Engineer: This site asks a binder to cover exposed aromatic rings and cysteines while also satisfying the charged side chains around them. The target is a DUF4920 domain-containing protein from Bacteroidota, and the binder is a helical minibinder of 63 residues.

Target: MKKILATLAFATSALLFAQKSEIPEAVIGQQYGAGVSDAEVFNVYDTAQLAKELSEKDKLENIVLKAKVTAVCEKKGCWLTLKNDGGETVFVKMKDYAFFLPQSIIGKTVLMTADAERKETSVDELRHYAKDAKKSAEEIAKITKPKKEIRVLARGIKVVS

Starting binder: DEELEEAIEDMFDFFPEMYLRLDDKDDARKALAFMYDYYLEEGYTPENIEEASEIIFELFYGQ

Predicted starting complex, target first:
């Protein structure tokens, strides 16, 4: 029997596994999800403007946001965070979990079409999550303040720089 | 039972940021459906994924 065939089968399996990470590299102009057409780009928010508007409104819908990506989900690129100097965390979920981002998008500036709202997670909720995650009683006791963040639901993303 | 607890712990470990940010039951089900393929690739059975998902769902959204 052919030990060479067995070796090729293992190599083929590795290639198939690698191919499940087929998210396009984040080069300038690359788009994800619904993308961002030039016709959609108007009244562009930065993260400071987003935070200011959300102090006056509960939710912003159908906006265009321009921001630098600071982190991406290491497992499958299913969320990201945006630079917001001195401000709240800006956390982005992809609509319906329908598209993913590569690690190479970290440090890039993107445009995104999205909805946004401010979210607060209470101390009680945070302690509940920590208990579910099997944190120690000592770690749970250190949770004394609610967590506030801006939550963005992205429909399309385009790398611009 | 032990197999189920391991599946729940792995769901917490793999997607902790998403786990903390599920908006409602509909969002939770969509998130778990997305993670279903990921967990299958990690070697969990469909039964374990479904059971762990329901337990997590009840812990967060059961009243």
């Amino acid at each position: 029997m052919k030990k060479i065939l067995a070796t090729l089968a293992f190599a083929t399996s590795a290639l198939l596994f690698a191919q499940k990470s087929e998210i396009p590299e984040a080069v300038i102009g690359q788009q994800y999800g619904a993308g961002v057409s030039d016709a959609e780009v108007f009244n562009v928010y930065d993260t400071a403007q987003l935070a200011k508007e959300l102090s006056e409104k509960d939710k912003l819908e159908n906006i265009v946001l321009k921001a630098k990506v600071t982190a991406v989900c290491e497992k499958k690129g299913c969320w990201l965070t945006l630079k917001n100097d001195g401000g709240e965390t800006v956390f982005v979920k992809m609509k319906d979990y329908a598209f993913f981002l590569p690690q190479s998008i970290i440090g890039k500036t993107v445009l995104m079409t999205a909805d946004a709202e401010r979210k607060e997670t209470s101390v009680d909720e945070l302690r509940h999550y920590a208990k579910d995650a099997k944190k120690s009683a000592e770690e749970i006791a250190k949770i004394t303040k609610p967590k506030k963040e801006i939550r963005v639901l992205a429909r399309g993303i385009k790398v611009v720089s | 039972d032990e197999e189920l607890e391991e599946a729940i712990e792995d769901m917490f470990d793999f997607f902790p940021e998403m786990y903390l940010r599920l908006d409602d039951k509909d969002d939770a089900r969509k998130a778990l459906a997305f993670m279903y393929d990921y967990y299958l690739e990690e070697g969990y059975t469909p039964e374990n994924i479904e059971e762990a998902s329901e337990i997590i769902f009840e812990l967060f959204y059961g009243q």

Analyst: All structures and binding outcomes here are computed, not measured. Binder helix 1 runs past the target's F91, Y129 and D132, helix 2 covers its C78 and Y97, and two binder aspartates pair with its K93. Each variant is built on and compared with the reference, the best design so far.

Engineer: What does L to F at position 22 do? This loop leucine grazes the target's Y97.

Analyst: Predicted binding is reduced, and no reliable pose emerges. The loop may lack room for a ring.

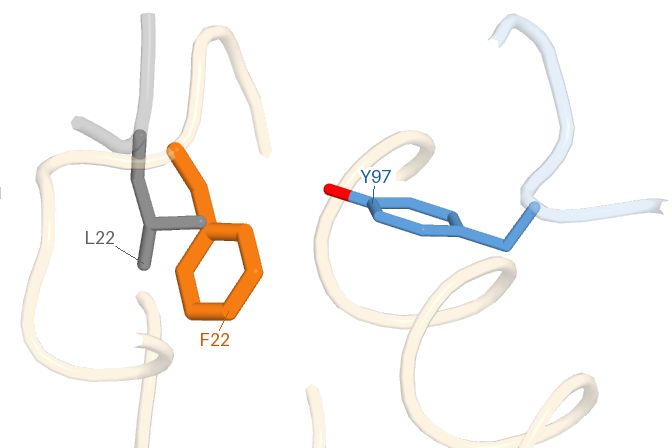
L to F at position 22 near target Y97, with the old side chain gray, the new one orange and target residues blue. Here and below, any dashes link polar atoms that lie close in one sampled model; the description keeps to bonds found in a majority of the models.

Engineer: What about F to M at position 15, E to L at 17 and R to W at 21? In helix 1, F15 touches target C73 and C78, E17 touches target W79 and F91, and R21 forms a salt bridge with target E149.

Analyst: The variant scores below the reference and cannot be placed with confidence. Tryptophan cannot keep that salt bridge, though any of the substitutions could be responsible.

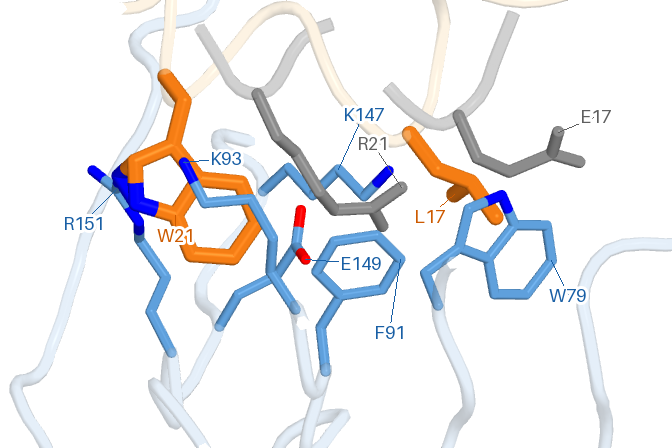
R to W at position 21 and E to L at 17, with target W79, F91 and E149.

Engineer: And E to M at position 17 with R to W at 21, leaving the binder's F15 against the cysteines?

Analyst: It also comes out behind in the prediction, with no dependable pose. The shared tryptophan is a suspect, but both variants also remove the binder's E17.

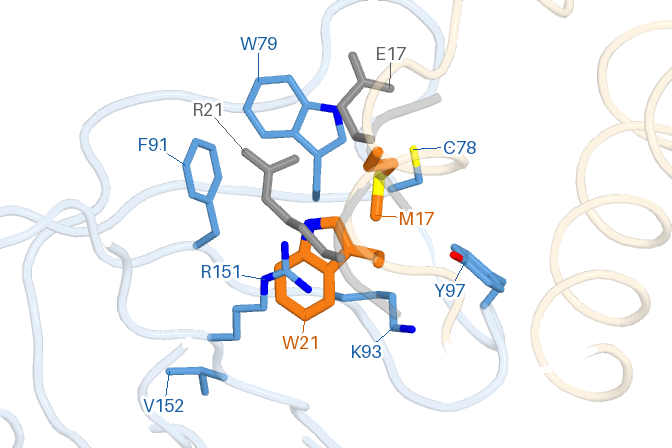
R to W at position 21 and E to M at 17, with target W79, F91 and R151.

Engineer: P to A at position 16 changes a helix 1 residue with no lasting target contact. What happens?

Analyst: The modelled interface improves, and this becomes the reference. The alanine only brushes target A133, but the pose shifts and binder F14 gains target C73 and C78. Proline lacks the amide hydrogen that a helix uses, so replacing it may let the helix settle differently.

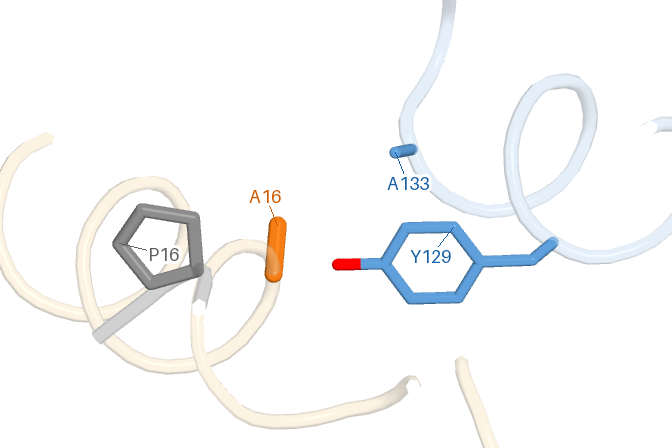
P to A at position 16, with target Y129 and A133.

Engineer: Consider E to V at position 17, F to L at 34 and Y to H at 38. The glutamate now grazes target W79. In helix 2, F34 rests on target C78, Y97 and F100, and Y38 on target K75 and K76.

Analyst: Predicted binding is greatly reduced, with no trustworthy pose. Shrinking two aromatic side chains together plausibly strips helix 2 of packing surface.

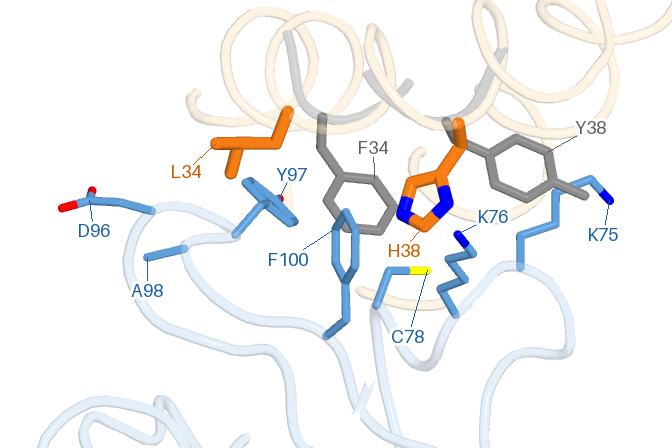
F to L at position 34 and Y to H at 38, overlaid on the reference pose, with target K75, Y97 and F100.

Engineer: What of L to M at position 22, D to Q at 23 and F to K at 60? The leucine skims target K93 and Y97, the aspartate pairs with that lysine, and the helix 3 phenylalanine touches target D132.

Analyst: This scores far below the reference and has no clear placement. Neutralizing a partner of target K93 may contribute.

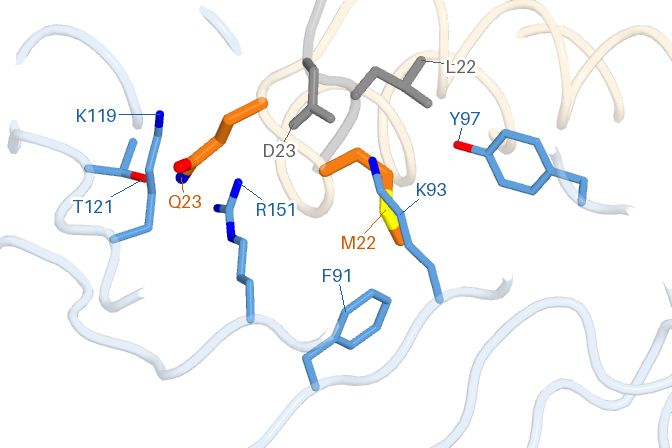
D to Q at position 23 and L to M at 22, overlaid on the reference pose, with target K93 and Y97.

Engineer: Take L to M at position 20, R to Y at 21 and D to E at 27. The leucine contacts target T121, L126, Y129 and K147. The arginine pairs with target E149 beside the positive K147 and R151, and the aspartate bonds to target K93 and Y97.

Analyst: The variant is predicted to bind better, and all three substitutions carry forward. Methionine keeps target L126 and Y129, tyrosine hydrogen-bonds to target K147 and E149, and glutamate retains the aspartate's partners. Better fit or less repulsion could explain it, but this variant cannot separate them.

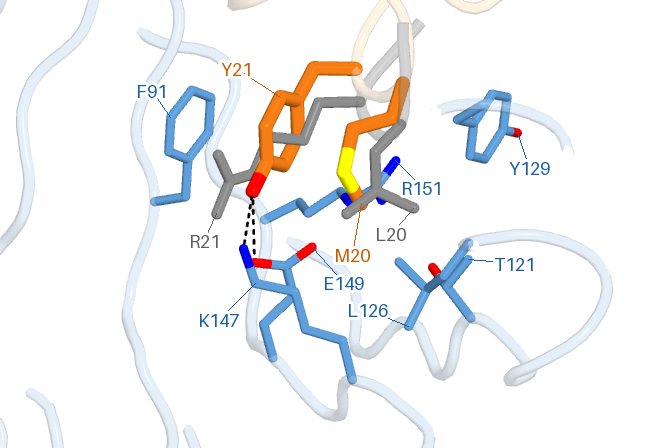
R to Y at position 21 and L to M at 20, with target Y129, K147 and E149.

Engineer: How about Y to D at position 19, E to R at 27 and A to Q at 33? The tyrosine lies on target Y129 and hydrogen-bonds to D132, the glutamate pairs with target K93, and the alanine has no steady partner.

Analyst: The modelled interface deteriorates sharply, leaving the pose uncertain. Repulsion is a likely cause, since an acid would face target D132 and a base target K93.

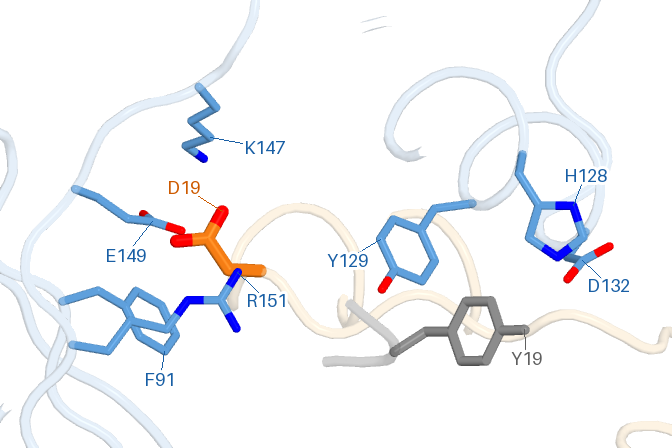
Y to D at position 19, overlaid on the reference pose, with target Y129 and D132.

Engineer: And M to P at position 20 with E to L at 50? The methionine lies against target L126 and Y129, while the helix 3 glutamate makes no regular contact.

Analyst: That comes out far behind in the prediction. The pose shifts, proline misses target L126, and binder E27 loses its hydrogen bond to target Y97. Proline may distort the end of helix 1, though it is not tested alone.

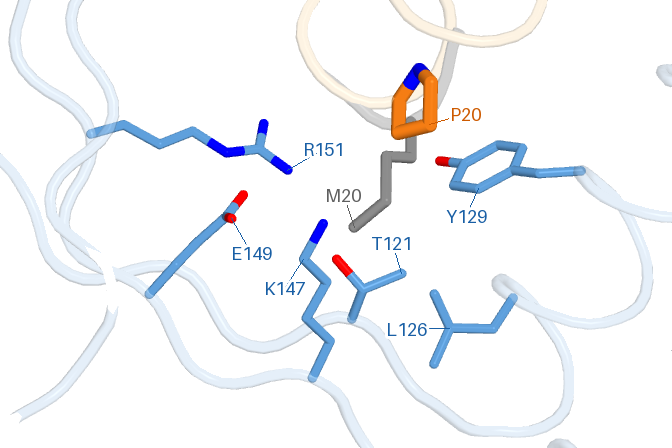
M to P at position 20, with target L126, Y129 and R151.

Engineer: What does Y to R at position 21 do alone, given the tyrosine's hydrogen bonds to target K147 and E149?

Analyst: Predicted binding is essentially unchanged, so the reference keeps tyrosine. Arginine restores the salt bridge to target E149, and both residues cover target F91 and R151. The earlier gain therefore probably owes more to binder M20, E27 or both.

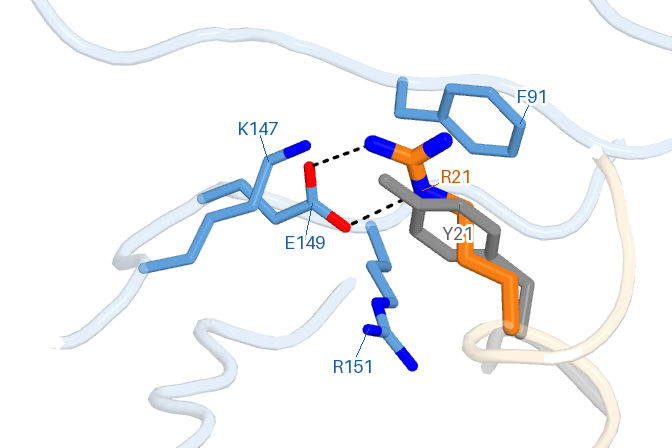
Y to R at position 21, with target F91, K147, E149 and R151.

Engineer: Consider E to W at position 27 and E to Y at 41, both in helix 2. The first glutamate bonds to target K93 and Y97, the second to target S21 and K76.

Analyst: The variant is predicted to bind far worse, without a credible pose. Each substitution removes an acid from a target lysine, which aromatic bulk apparently cannot offset.

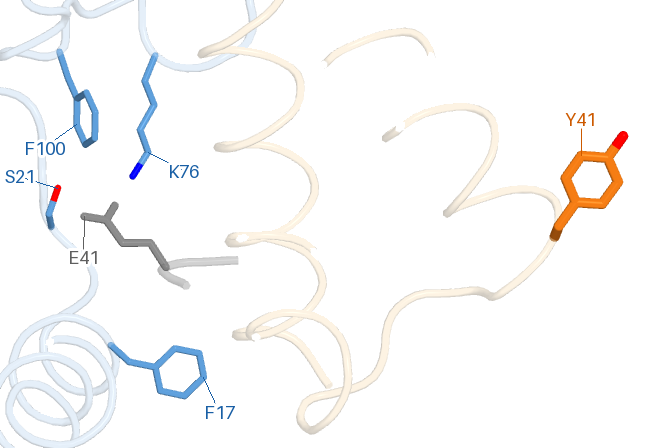
E to Y at position 41, overlaid on the reference pose, with target S21 and K76.

Engineer: F to N at position 34 replaces the ring lying on target C78, Y97 and F100. How does it fare?

Analyst: It scores below the reference. Asparagine hydrogen-bonds to the backbone of target D96 and Y97 but gives up C78 and F100. This patch seems to reward nonpolar coverage over added hydrogen bonds.

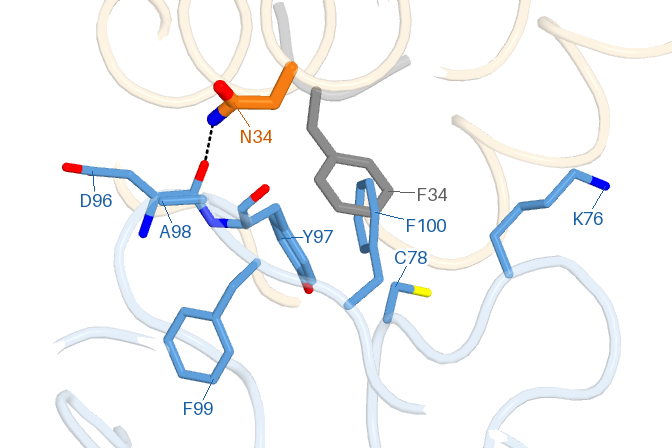
F to N at position 34, with target C78, D96, Y97 and F100.

Engineer: What about Y to W at position 19, Y to D at 21 and E to V at 27? Their polar partners include target D132, E149 and K93, respectively.

Analyst: Predicted binding falls steeply, and no pose is convincing. Aspartate might repel target E149, and valine cannot form a salt bridge, but their separate effects are unknown.

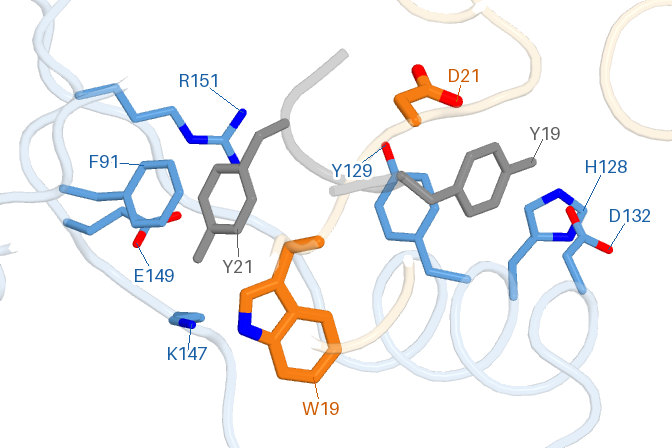
Y to D at position 21 and Y to W at 19, overlaid on the reference pose, with target Y129, D132 and E149.

Engineer: And T to S at position 45, a loop residue with no persistent target contact?

Analyst: It scores about level with the reference, which stays. Serine also finds no partner, consistent with a mild change outside the interface.

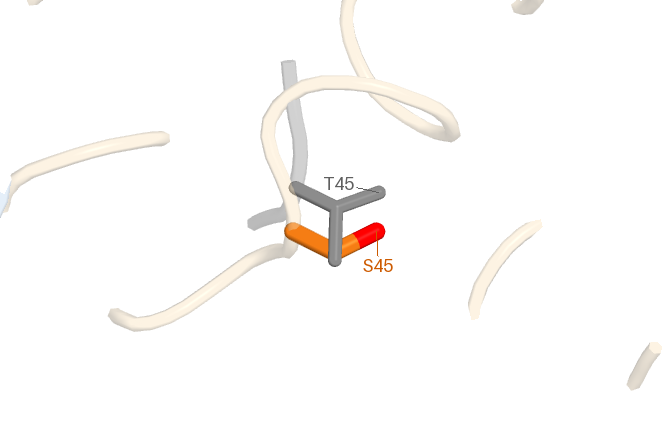
T to S at position 45, with no target residue near enough to draw.

Engineer: Take F to H at position 14, M to P at 20 and E to D at 50. The phenylalanine meets target K75 and C78, the methionine meets target L126 and Y129, and the glutamate has no stable contact.

Analyst: This falls far behind in the prediction, with its placement unresolved. Proline is again a suspect, though the more polar histidine may also cover the cysteine poorly.

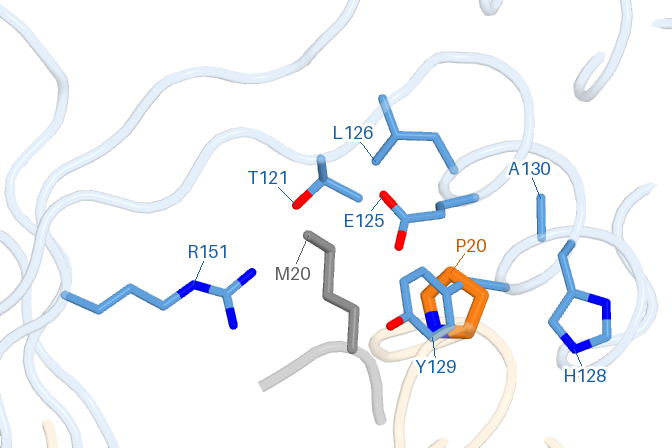
M to P at position 20, overlaid on the reference pose, with target L126 and Y129.

Engineer: How about F to H at position 12, Y to F at 21 and L to V at 22? The phenylalanine touches target A133 and K134, the tyrosine bonds to target K147 and E149, and the leucine rests on target Y97.

Analyst: The modelled interface deteriorates greatly. Histidine keeps the same neighbors, but position 21 loses its side-chain hydrogen bonds and valine hardly reaches target Y97. The missing hydroxyl and looser loop packing may both matter.

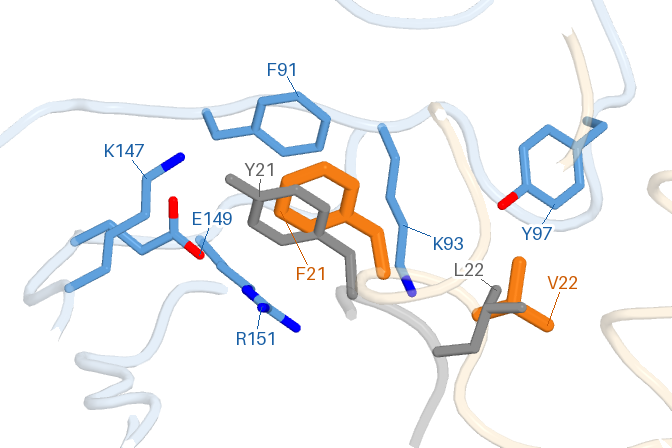
Y to F at position 21 and L to V at 22, with target Y97, K147 and E149.

Engineer: And M to L at position 20 with Y to V at 21? The methionine's backbone bonds to target R151, next to the tyrosine's partners.

Analyst: It scores far below the reference. That backbone bond disappears, and valine keeps target F91 and R151 but misses K147 and E149. It is probably too short and nonpolar, although leucine may share the cost.

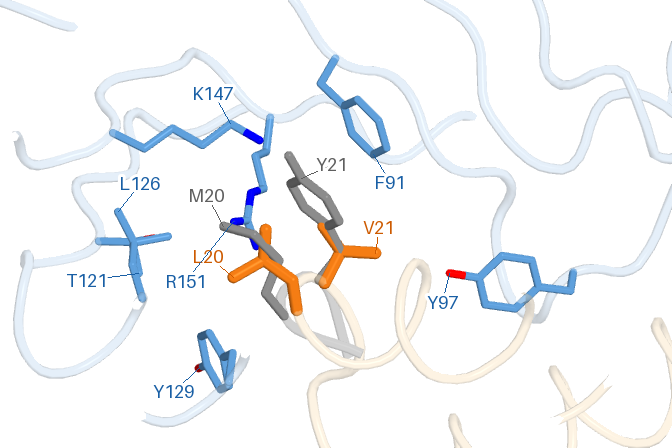
Y to V at position 21 and M to L at 20, with target F91, Y129 and R151.

Engineer: What about Y to R at position 21 with A to F at 31? The tyrosine bonds to target K147 and E149, and the helix 2 alanine touches target Y97.

Analyst: Predicted binding is improved, making this the reference. Phenylalanine spans target C78 and Y97, arginine pairs with target E149, and binder M18 gains target F91 and K93. Since arginine alone makes little difference, the gain likely comes from the new ring covering more nonpolar surface.

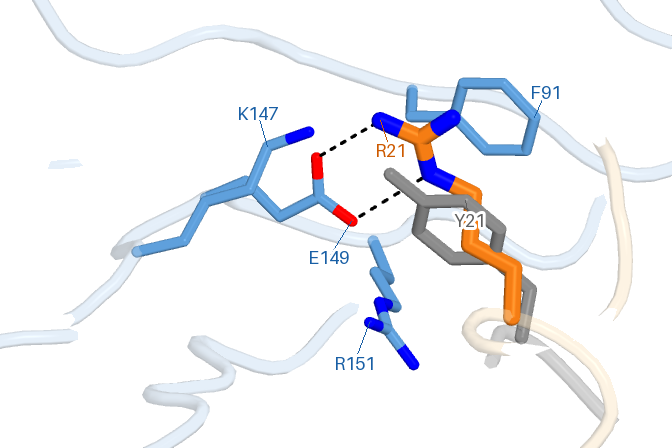
Y to R at position 21, with target F91, K147, E149 and R151.

Engineer: Which design is best overall?

Analyst: That one, which is predicted to bind far better than the start. It carries P to A at position 16, L to M at 20, D to E at 27 and A to F at 31.

Final binder: DEELEEAIEDMFDFFAEMYMRLDDKDEARKFLAFMYDYYLEEGYTPENIEEASEIIFELFYGQ

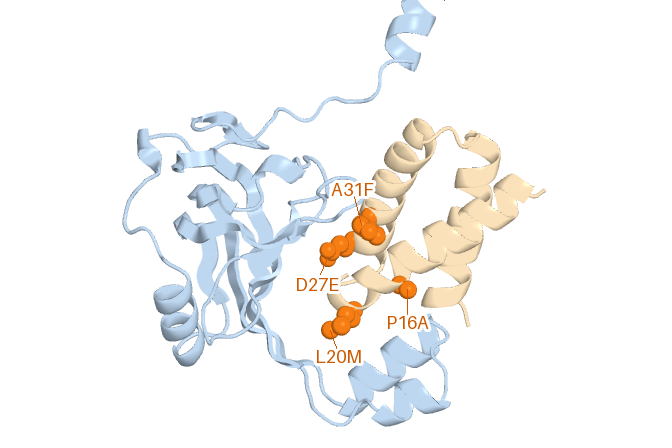
The final complex, with the target pale blue, the binder pale orange and side chains that differ from the start as orange spheres.

Engineer: What does this target want from a binder?

Analyst: The predictions favor aromatic rings at binder positions 14, 31 and 34, around the target's C78, Y97 and F100. They favor acids at binder positions 23 and 27 for target K93, and at 41 for target K76. In helix 1 they favor alanine over proline at 16, tyrosine at 19 and methionine at 20 against target Y129, and arginine or tyrosine at 21, which can both cover target F91 and bond to E149.

They argue against a small polar residue at binder position 34 and phenylalanine at 22. Less certainly, because those substitutions come in groups, they also disfavor proline at 20, tryptophan or side chains unable to bond to target E149 at 21, and removing the acids that face the target's lysines.